# Fitting a minibinder to a bacterial N-acetyltransferase

The surface this binder covers on its target, a bacterial N-acetyltransferase, is a short helix and the loop that follows it, with charged residues around the edges. The binder is a helical protein of 93 residues.

Target sequence: MSFNVTDDHPLPDGYALHVGVPDVAAYCRLRTTSGLTPRSLQAARTGLPNTLYGVHVAHGSDIVGMGRMIGDGALFIHIVDIAVEPAHHGQGIGSAIVGAIMRHIRAVIPAETYVSLMANGGAWRLYERFGFENVFPDARGMATWISAQ

Starting binder: MSEDRRLFESALEEDTEAAMRRVARELLERAREALRAGDPQRTRFLLAGAVYLAGEIRSAEILGELAEVVRRAGDLGRVDRNVARYRREVAAN

Predicted complex (target, then binder):
């Protein structure tokens, strides 16, 4: 069985996907209101410009979804910050975001590049459709938060 | 929710303690109203925003008020975890 990853995941009328990370205020809002761990304004200001590729989804003038990837573009890429405003869940926005990132990867990222992510809760089901696999037991995901000084 | 979102983001765009404190208290007031009105989605949004702003300015007072409202509201996803995290961070520093 193979996953036929088509990156064409159309959005319902009223939604538009754009290339680029959201502005800092929208980024921080999406992290916080979607239930991800909040990030400070300063961390967002420092980190967002280091994005290799990002997208956001608009509904009218409102930014309601985002996703981005970081890395060196050839050896390691990490997908982070997949978030959709809860009021807009169930519209295929998450699939459209991941699809756009994967379309970019297939177009410009070299073969043999390792692409990874950390799937929260039930999100692993979405990522499996795009060809991601659980790496356990060959590897274990490991993470820590750096404490404020 | 458009108005609530604009209010929240205006505090971030201004990026001053005074603006964040003012907006955090306004979002908290609106959250109390939304809770009384039985509007859990709006309550969750407003509380998440207020918690973020109170955390950014490190206000133990506002975080304490928010913790009480979050407890009354019940489980609103990760809002209760975020307020608890901020309170620990403020108390530790």
């Amino acid at each position: 069985m193979s996953f036929n990853v088509t990156d064409d995941h159309p959005l319902p009328d009223g939604y538009a996907l754009h290339v680029g990370v959201p502005d800092v205020a929208a980024y921080c809002r999406l992290r916080t209101t979607s239930g991800l761990t909040p990030r400070s304004l300063q961390a967002a200001r420092t980190g967002l410009p280091n994005t290799l590729y990002g997208v956001h989804v608009a509904h009218g003038s409102d930014i309601v979804g985002m996703g981005r990837m970081i890395g060196d573009g050839a050896l390691f890429i990490h997908i982070v910050d997949i978030a959709v405003e809860p009021a807009h869940h169930g519209q295929g926005i998450g699939s459209a975001i991941v699809g756009a990132i994967m379309r970019h990867i297939r177009a410009v990222i070299p073969a043999e590049t390792y692409v990874s992510l950390m799937a929260n809760g039930g999100a692993w089901r979405l990522y499996e459709r795009f060809g991601f696999e659980n790496v356990f037991p060959d590897a274990r995901g490991m993470a820590t938060w750096i404490s404020a000084q | 929710m458009s108005e609530d979102r604009r209010l929240f983001e205006s505090a971030l765009e201004e990026d001053t303690e005074a603006a964040m404190r003012r907006v955090a208290r306004e979002l908290l007031e609106r959250a109390r109203e939304a809770l009384r009105a039985g509007d859990p989605q709006r309550t969750r949004f407003l509380l998440a925003g207020a918690v973020y702003l109170a955390g950014e300015i490190r206000s133990a007072e506002i975080l304490g008020e928010l913790a009480e409202v979050v407890r009354r509201a019940g489980d609103l996803g990760r809002v209760d975890r975020n307020v608890a995290r901020y309170r620990r961070e403020v108390a530790a520093n």

At the start, binder helices 1 and 3 lie against the target stretch from Ala25 to Leu41, while helix 5 reaches the target loop at Gly35 and Pro38. Every structure and binding verdict here is computed, not measured. Each variant is built on the baseline, the best design up to that point, and compared with it.

## N82W

Problem: Does N82W cost us anything in predicted binding?

Solution: No, it gains binding in the model. Asn82, on binder helix 5, touches only the target's Pro38, whereas tryptophan also covers Gly35, which binder Arg78 stops packing against. A broad ring probably suits the exposed backbone and proline of this loop. N82W joins the baseline.

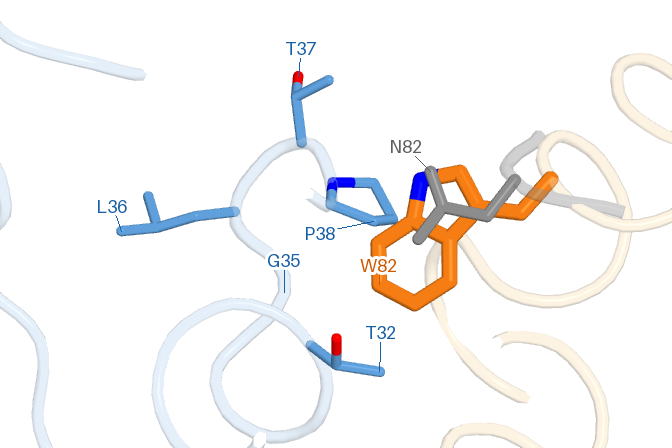
N82W, with the old side chain in gray, the new one in orange, and target residues Thr32 and Gly35 to Pro38 in blue. In every panel, a dashed line is a polar contact in that particular model; some don't hold up in repeat predictions, and the text doesn't count them.

## F45D + W82H

Problem: Should I expect F45D + W82H to leave binding intact, or change it?

Solution: Expect a large change for the worse, with no reliable pose. In the baseline, Phe45 on binder helix 3 rests on the target's Arg29, Thr33 and Glu85, and Trp82 covers the loop. Aspartate may be repelled by Glu85, and histidine offers a smaller ring, but their effects cannot be separated. Neither is kept.

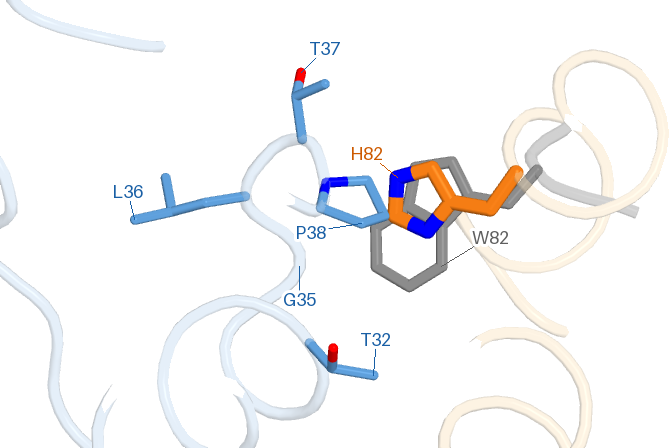
W82H beside target Thr32 and Gly35 to Pro38.

## E13K + R78P

Problem: Is E13K + R78P a neutral change as far as predicted binding goes?

Solution: No, it is predicted to be beneficial. Glu13, on binder helix 1, sits near the like charge of target Asp23; lysine removes that pairing and leans on target Ala25. On helix 5, proline settles against target Gly35, which Arg78 only grazes. Either mutation could be responsible, and both enter the baseline.

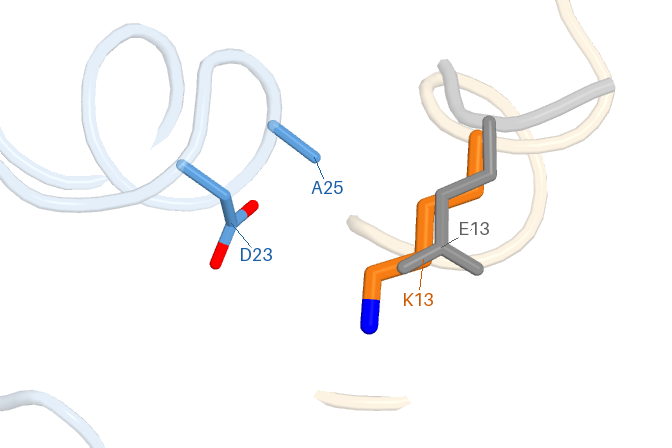
E13K with target Asp23 and Ala25.

## W82Q

Problem: Tell me whether W82Q leaves predicted binding better or worse than the baseline.

Solution: Neither; computed binding looks about equal. Binder Trp82 by now spans the target's Thr32 and Gly35 through Pro38. Glutamine keeps the Pro38 contact and hydrogen-bonds to the Leu36 backbone, which may make up for the lost coverage. Trp82 stays.

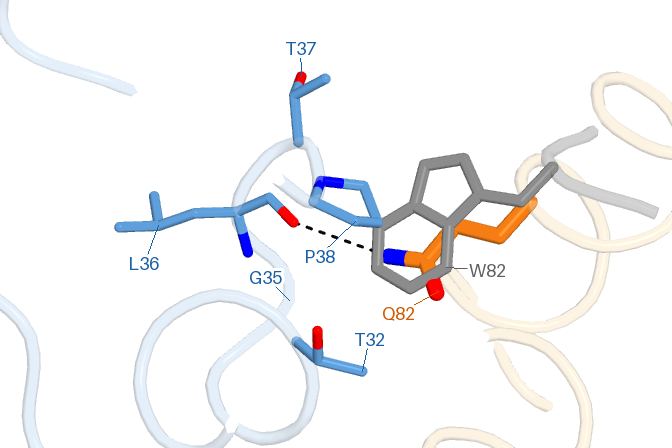
W82Q against target Thr32 and Gly35 to Pro38.

## F8M + F45L

Problem: Does F8M + F45L leave the predicted affinity intact?

Solution: No, predicted affinity drops sharply. On binder helix 1, Phe8 lies on target Arg29 and Thr33, while methionine meets Arg29 and Thr32. Leucine at binder position 45 keeps target Thr33 but loses Glu85. Both replacements are hydrophobic, so ring shape seems to matter at one position or both. The phenylalanines remain.

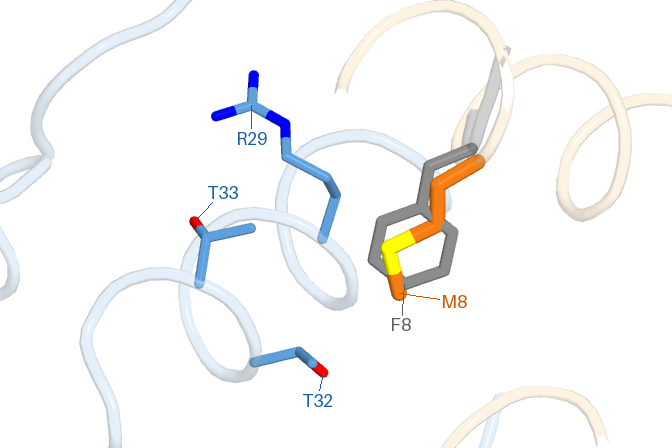
F8M near target Arg29, Thr32 and Thr33.

## L12W

Problem: Does L12W cost us anything in predicted binding?

Solution: Yes, much of the predicted binding is lost, and the model cannot place the binder with confidence. Leu12, on binder helix 1, nestles against target Ala25 and Leu41. This small hydrophobic patch probably has no room for tryptophan. Leu12 stays.

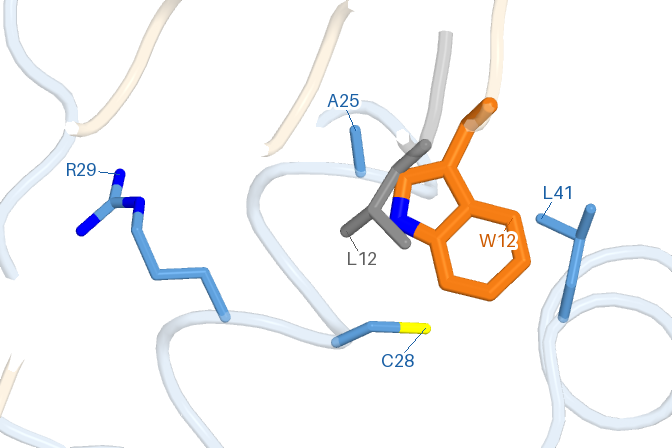
L12W with target Ala25, Cys28, Arg29 and Leu41.

## K13Y

Problem: Should I expect K13Y to leave binding intact, or change it?

Solution: Expect a change for the worse. Like binder Lys13, tyrosine touches target Ala25, and it adds packing and a hydrogen bond with Asp23. However, binder Glu9 loses its contacts with target Ala25 and Ala26. The ring may disturb that neighbor, and it gives up a positive charge near an acid. Lys13 is retained.

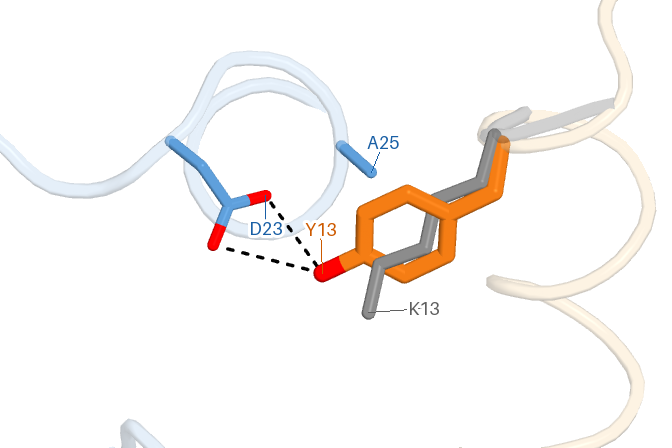
K13Y beside target Asp23 and Ala25.

## R5H

Problem: Is R5H a neutral change for predicted binding?

Solution: No, the model finds it detrimental. Arg5, early in binder helix 1, forms salt bridges with target Asp62 and Glu85 and a hydrogen bond to His88, despite lying near the positive Arg29. Histidine rests on Arg29, Asp62 and Glu85 without those bonds, so it may fill the space with little polar return. Arg5 stays.

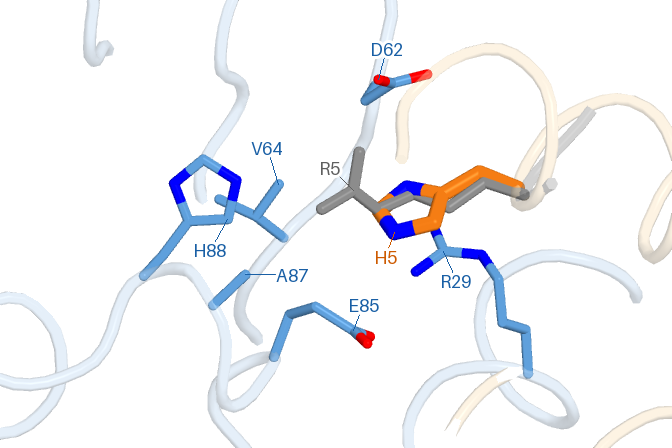
R5H among target Arg29, Asp62, Glu85 and His88.

## E9R + Y86R

Problem: Tell me whether E9R + Y86R leaves predicted binding better or worse than the baseline.

Solution: Far worse in the prediction, which yields no dependable pose. Glu9, on binder helix 1, lies over target Ala25 and Ala26 and forms a salt bridge with Arg29. Tyr86, on helix 5, only brushes target Pro38. Placing arginine opposite Arg29 is the likelier culprit, though this pair cannot establish that. Both mutations are dropped.

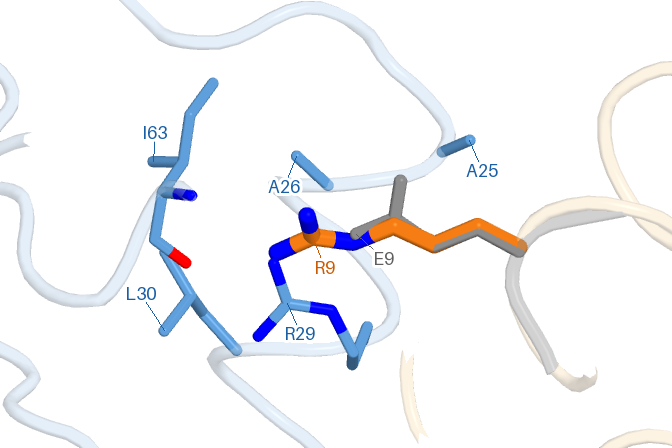
E9R, overlaid on the baseline pose, with target Ala25, Ala26 and Arg29.

## Y52Q

Problem: Does Y52Q leave the modelled affinity intact?

Solution: No, modelled affinity falls steeply. Tyr52, on binder helix 3, packs against target Cys28, Thr32, Pro38 and Arg39 and hydrogen-bonds to the backbone of Arg39 and Leu41. Glutamine keeps the Arg39 bond and adds one to Thr32, but loses the packing. Polar bonds apparently cannot replace a ring wedged between helix and loop. Tyr52 remains.

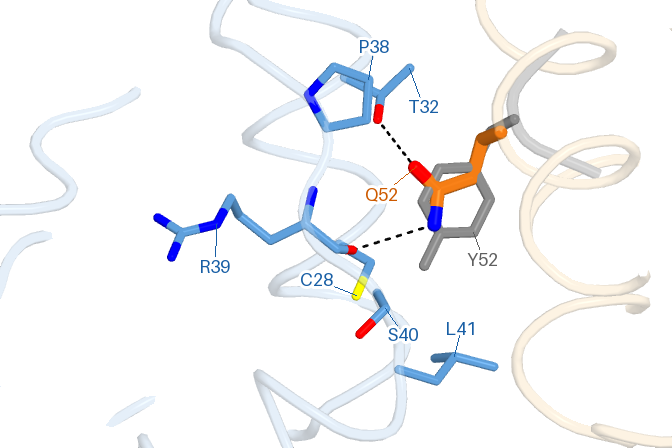
Y52Q with target Cys28, Thr32 and Pro38 to Leu41.

## A48N

Problem: Does A48N cost us anything in predicted binding?

Solution: Yes, the predicted loss is large. Ala48, on binder helix 3, sits against target Thr32. Asparagine also reaches Thr33, but binder Phe8 loses target Thr33, and binder Trp82 loses target Thr32 and Gly35. A larger, polar group probably props open a close fit. Ala48 is kept.

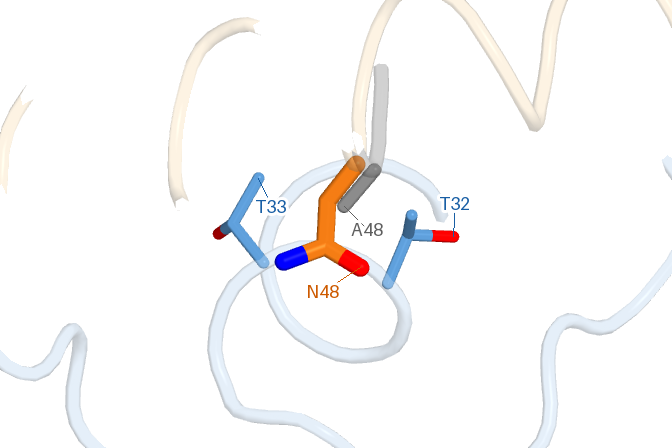
A48N facing target Thr32 and Thr33.

## L12R + D15R

Problem: Should I expect L12R + D15R to leave binding intact, or change it?

Solution: Expect it to become far worse; no convincing pose emerges. One mutation puts a charge where binder Leu12 meets target Ala25 and Leu41. The other reverses the charge of Asp15, in the loop after binder helix 1, which forms a salt bridge with target Arg45. Either could do the damage, and neither is adopted.

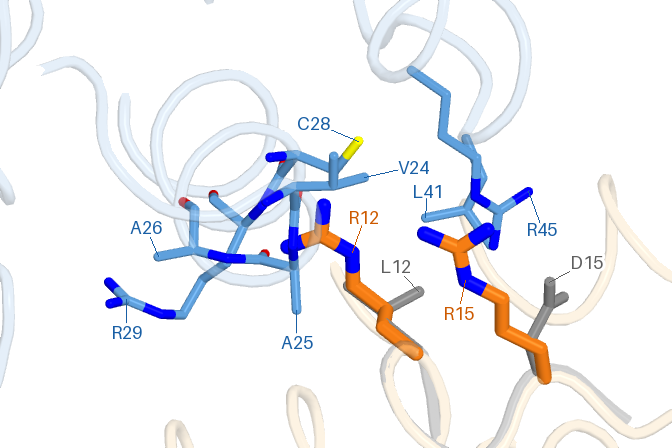
L12R + D15R, overlaid on the baseline pose, with target Ala25, Leu41 and Arg45.

## F8H

Problem: Is F8H a neutral change as far as computed binding goes?

Solution: No, it is strongly detrimental in the model, leaving the binder's placement uncertain. Binder Phe8 covers target Arg29 and Thr33. Histidine is also aromatic, but smaller and more polar, which suggests that this spot needs a nonpolar ring. Phe8 stays.

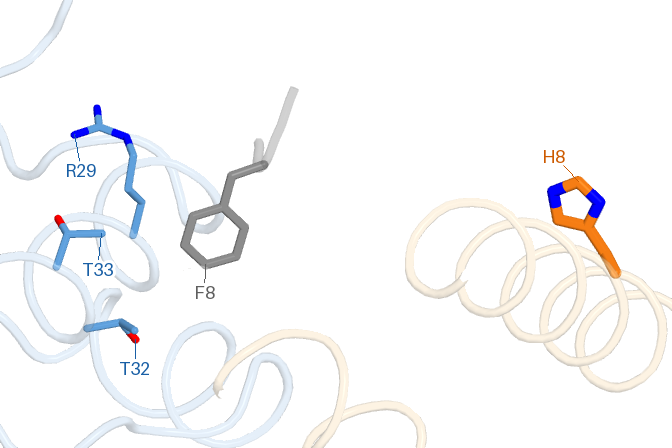
F8H, overlaid on the baseline pose, with target Arg29, Thr32 and Thr33.

## R5S

Problem: Tell me whether R5S leaves predicted binding better or worse than the baseline.

Solution: Neither; the prediction is about level. Serine trades the salt bridges of binder Arg5 for a hydrogen bond to target Glu85 and removes the like charge near Arg29. Binder Met1 also comes into contact with target Arg29 and Asp62, which may compensate. The salt bridges thus look dispensable, and their loss alone cannot explain R5H. The baseline keeps Arg5.

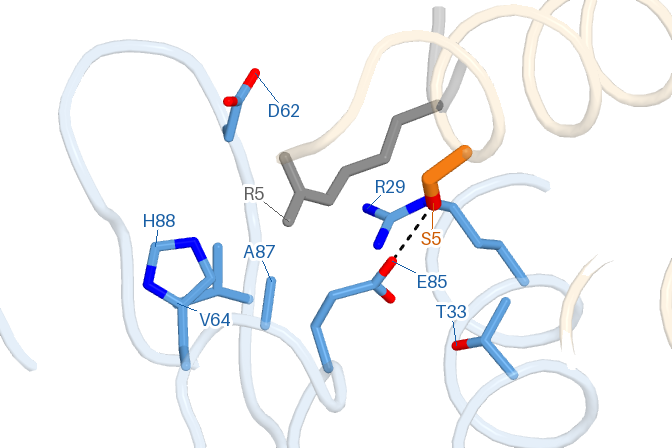
R5S among target Arg29, Asp62, Glu85 and His88.

## E9S

Problem: Does E9S leave the predicted affinity intact?

Solution: No, predicted affinity drops a long way. Serine at binder position 9 hydrogen-bonds to target Arg29, but lacks glutamate's salt bridge and its packing on Ala25 and Ala26. Both charge and reach probably count here. Glu9 remains.

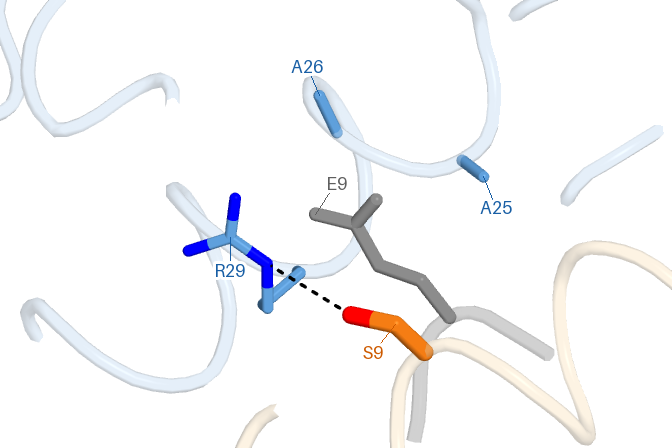
E9S beside target Ala25, Ala26 and Arg29.

## G49L

Problem: Does G49L cost us anything in predicted binding?

Solution: No, predicted binding improves. Gly49, on binder helix 3, hardly reaches target Thr32, whereas leucine packs against Arg29 and Thr33. Binder Glu56 gains a hydrogen bond to the target's Leu41 backbone, though a few contacts go, including that of binder Phe8 with target Thr33. Leucine plausibly fills a gap, and it favors a helix more than glycine does. G49L joins the baseline.

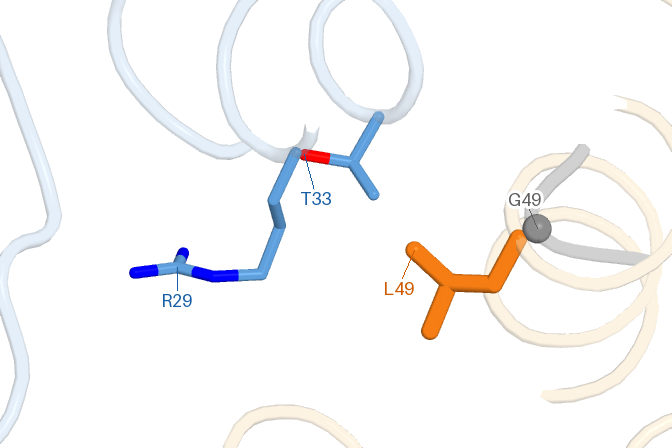
G49L facing target Arg29 and Thr33.

## E9P

Problem: Should I expect E9P to leave binding intact, or change it?

Solution: Expect a severe change for the worse, without a trustworthy pose. Binder Glu9 still rests on target Ala25 and Ala26 and pairs with Arg29. Like the other replacements here, proline cannot form that salt bridge, and it may also distort helix 1. Glu9 is kept.

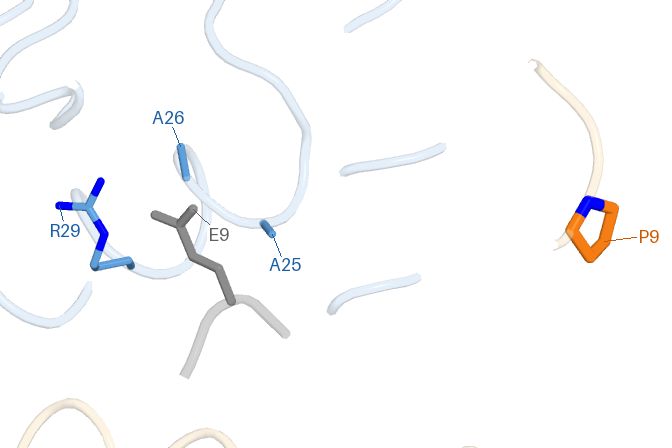
E9P, overlaid on the baseline pose, with target Ala25, Ala26 and Arg29.

## R6H + L12K

Problem: Is R6H + L12K a neutral change for predicted binding?

Solution: No, it is predicted to be highly detrimental, and the pose is unresolved. Arg6, on binder helix 1, only skims target Ser61 and Asp62, while binder Leu12 sits on target Ala25. A charge on that nonpolar patch is the more plausible cause, although neither mutation is tested alone. Both are set aside.

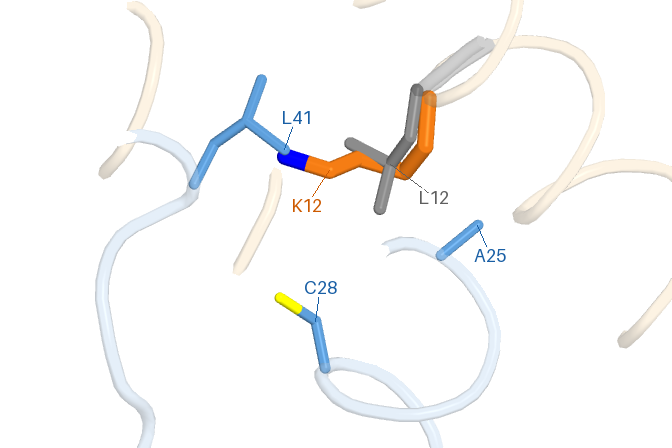
L12K with target Ala25, Cys28 and Leu41.

## What this target wants from a binder

The overall best design carries E13K + G49L + R78P + N82W. It is predicted to bind far better than the starting binder, with a confidently modelled interface.

Final binder: MSEDRRLFESALKEDTEAAMRRVARELLERAREALRAGDPQRTRFLLALAVYLAGEIRSAEILGELAEVVRRAGDLGPVDRWVARYRREVAAN

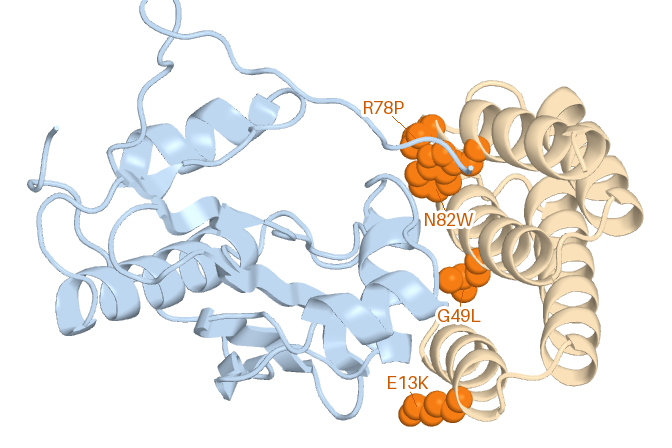
The whole final complex, with the target in pale blue, the binder in pale orange, and side chains that differ from the start as orange spheres.

The predictions favor close, mostly nonpolar packing on the target helix. On binder helix 1, that means phenylalanine at 8 against target Arg29, leucine at 12 against Ala25, and glutamate at 9 to pair with Arg29. On helix 3, they favor a small alanine at 48 against target Thr32, leucine at 49 over Arg29 and Thr33, and tyrosine at 52 to pack and bond where helix meets loop. Binder Phe45 and Asp15 are sensible to keep, though each is changed only alongside another mutation.

The edges allow more choice. Tryptophan and glutamine at binder position 82 suit the target loop about equally, and position 5 accepts arginine or serine better than histidine. Lys13 and Pro78 help as a pair, with lysine preferred to tyrosine at 13.

The predictions argue against removing the acid at binder position 9, putting bulk or probably charge at 12, and making 8, 48 or 52 more polar. An added contact is favored only when the surrounding fit can absorb it.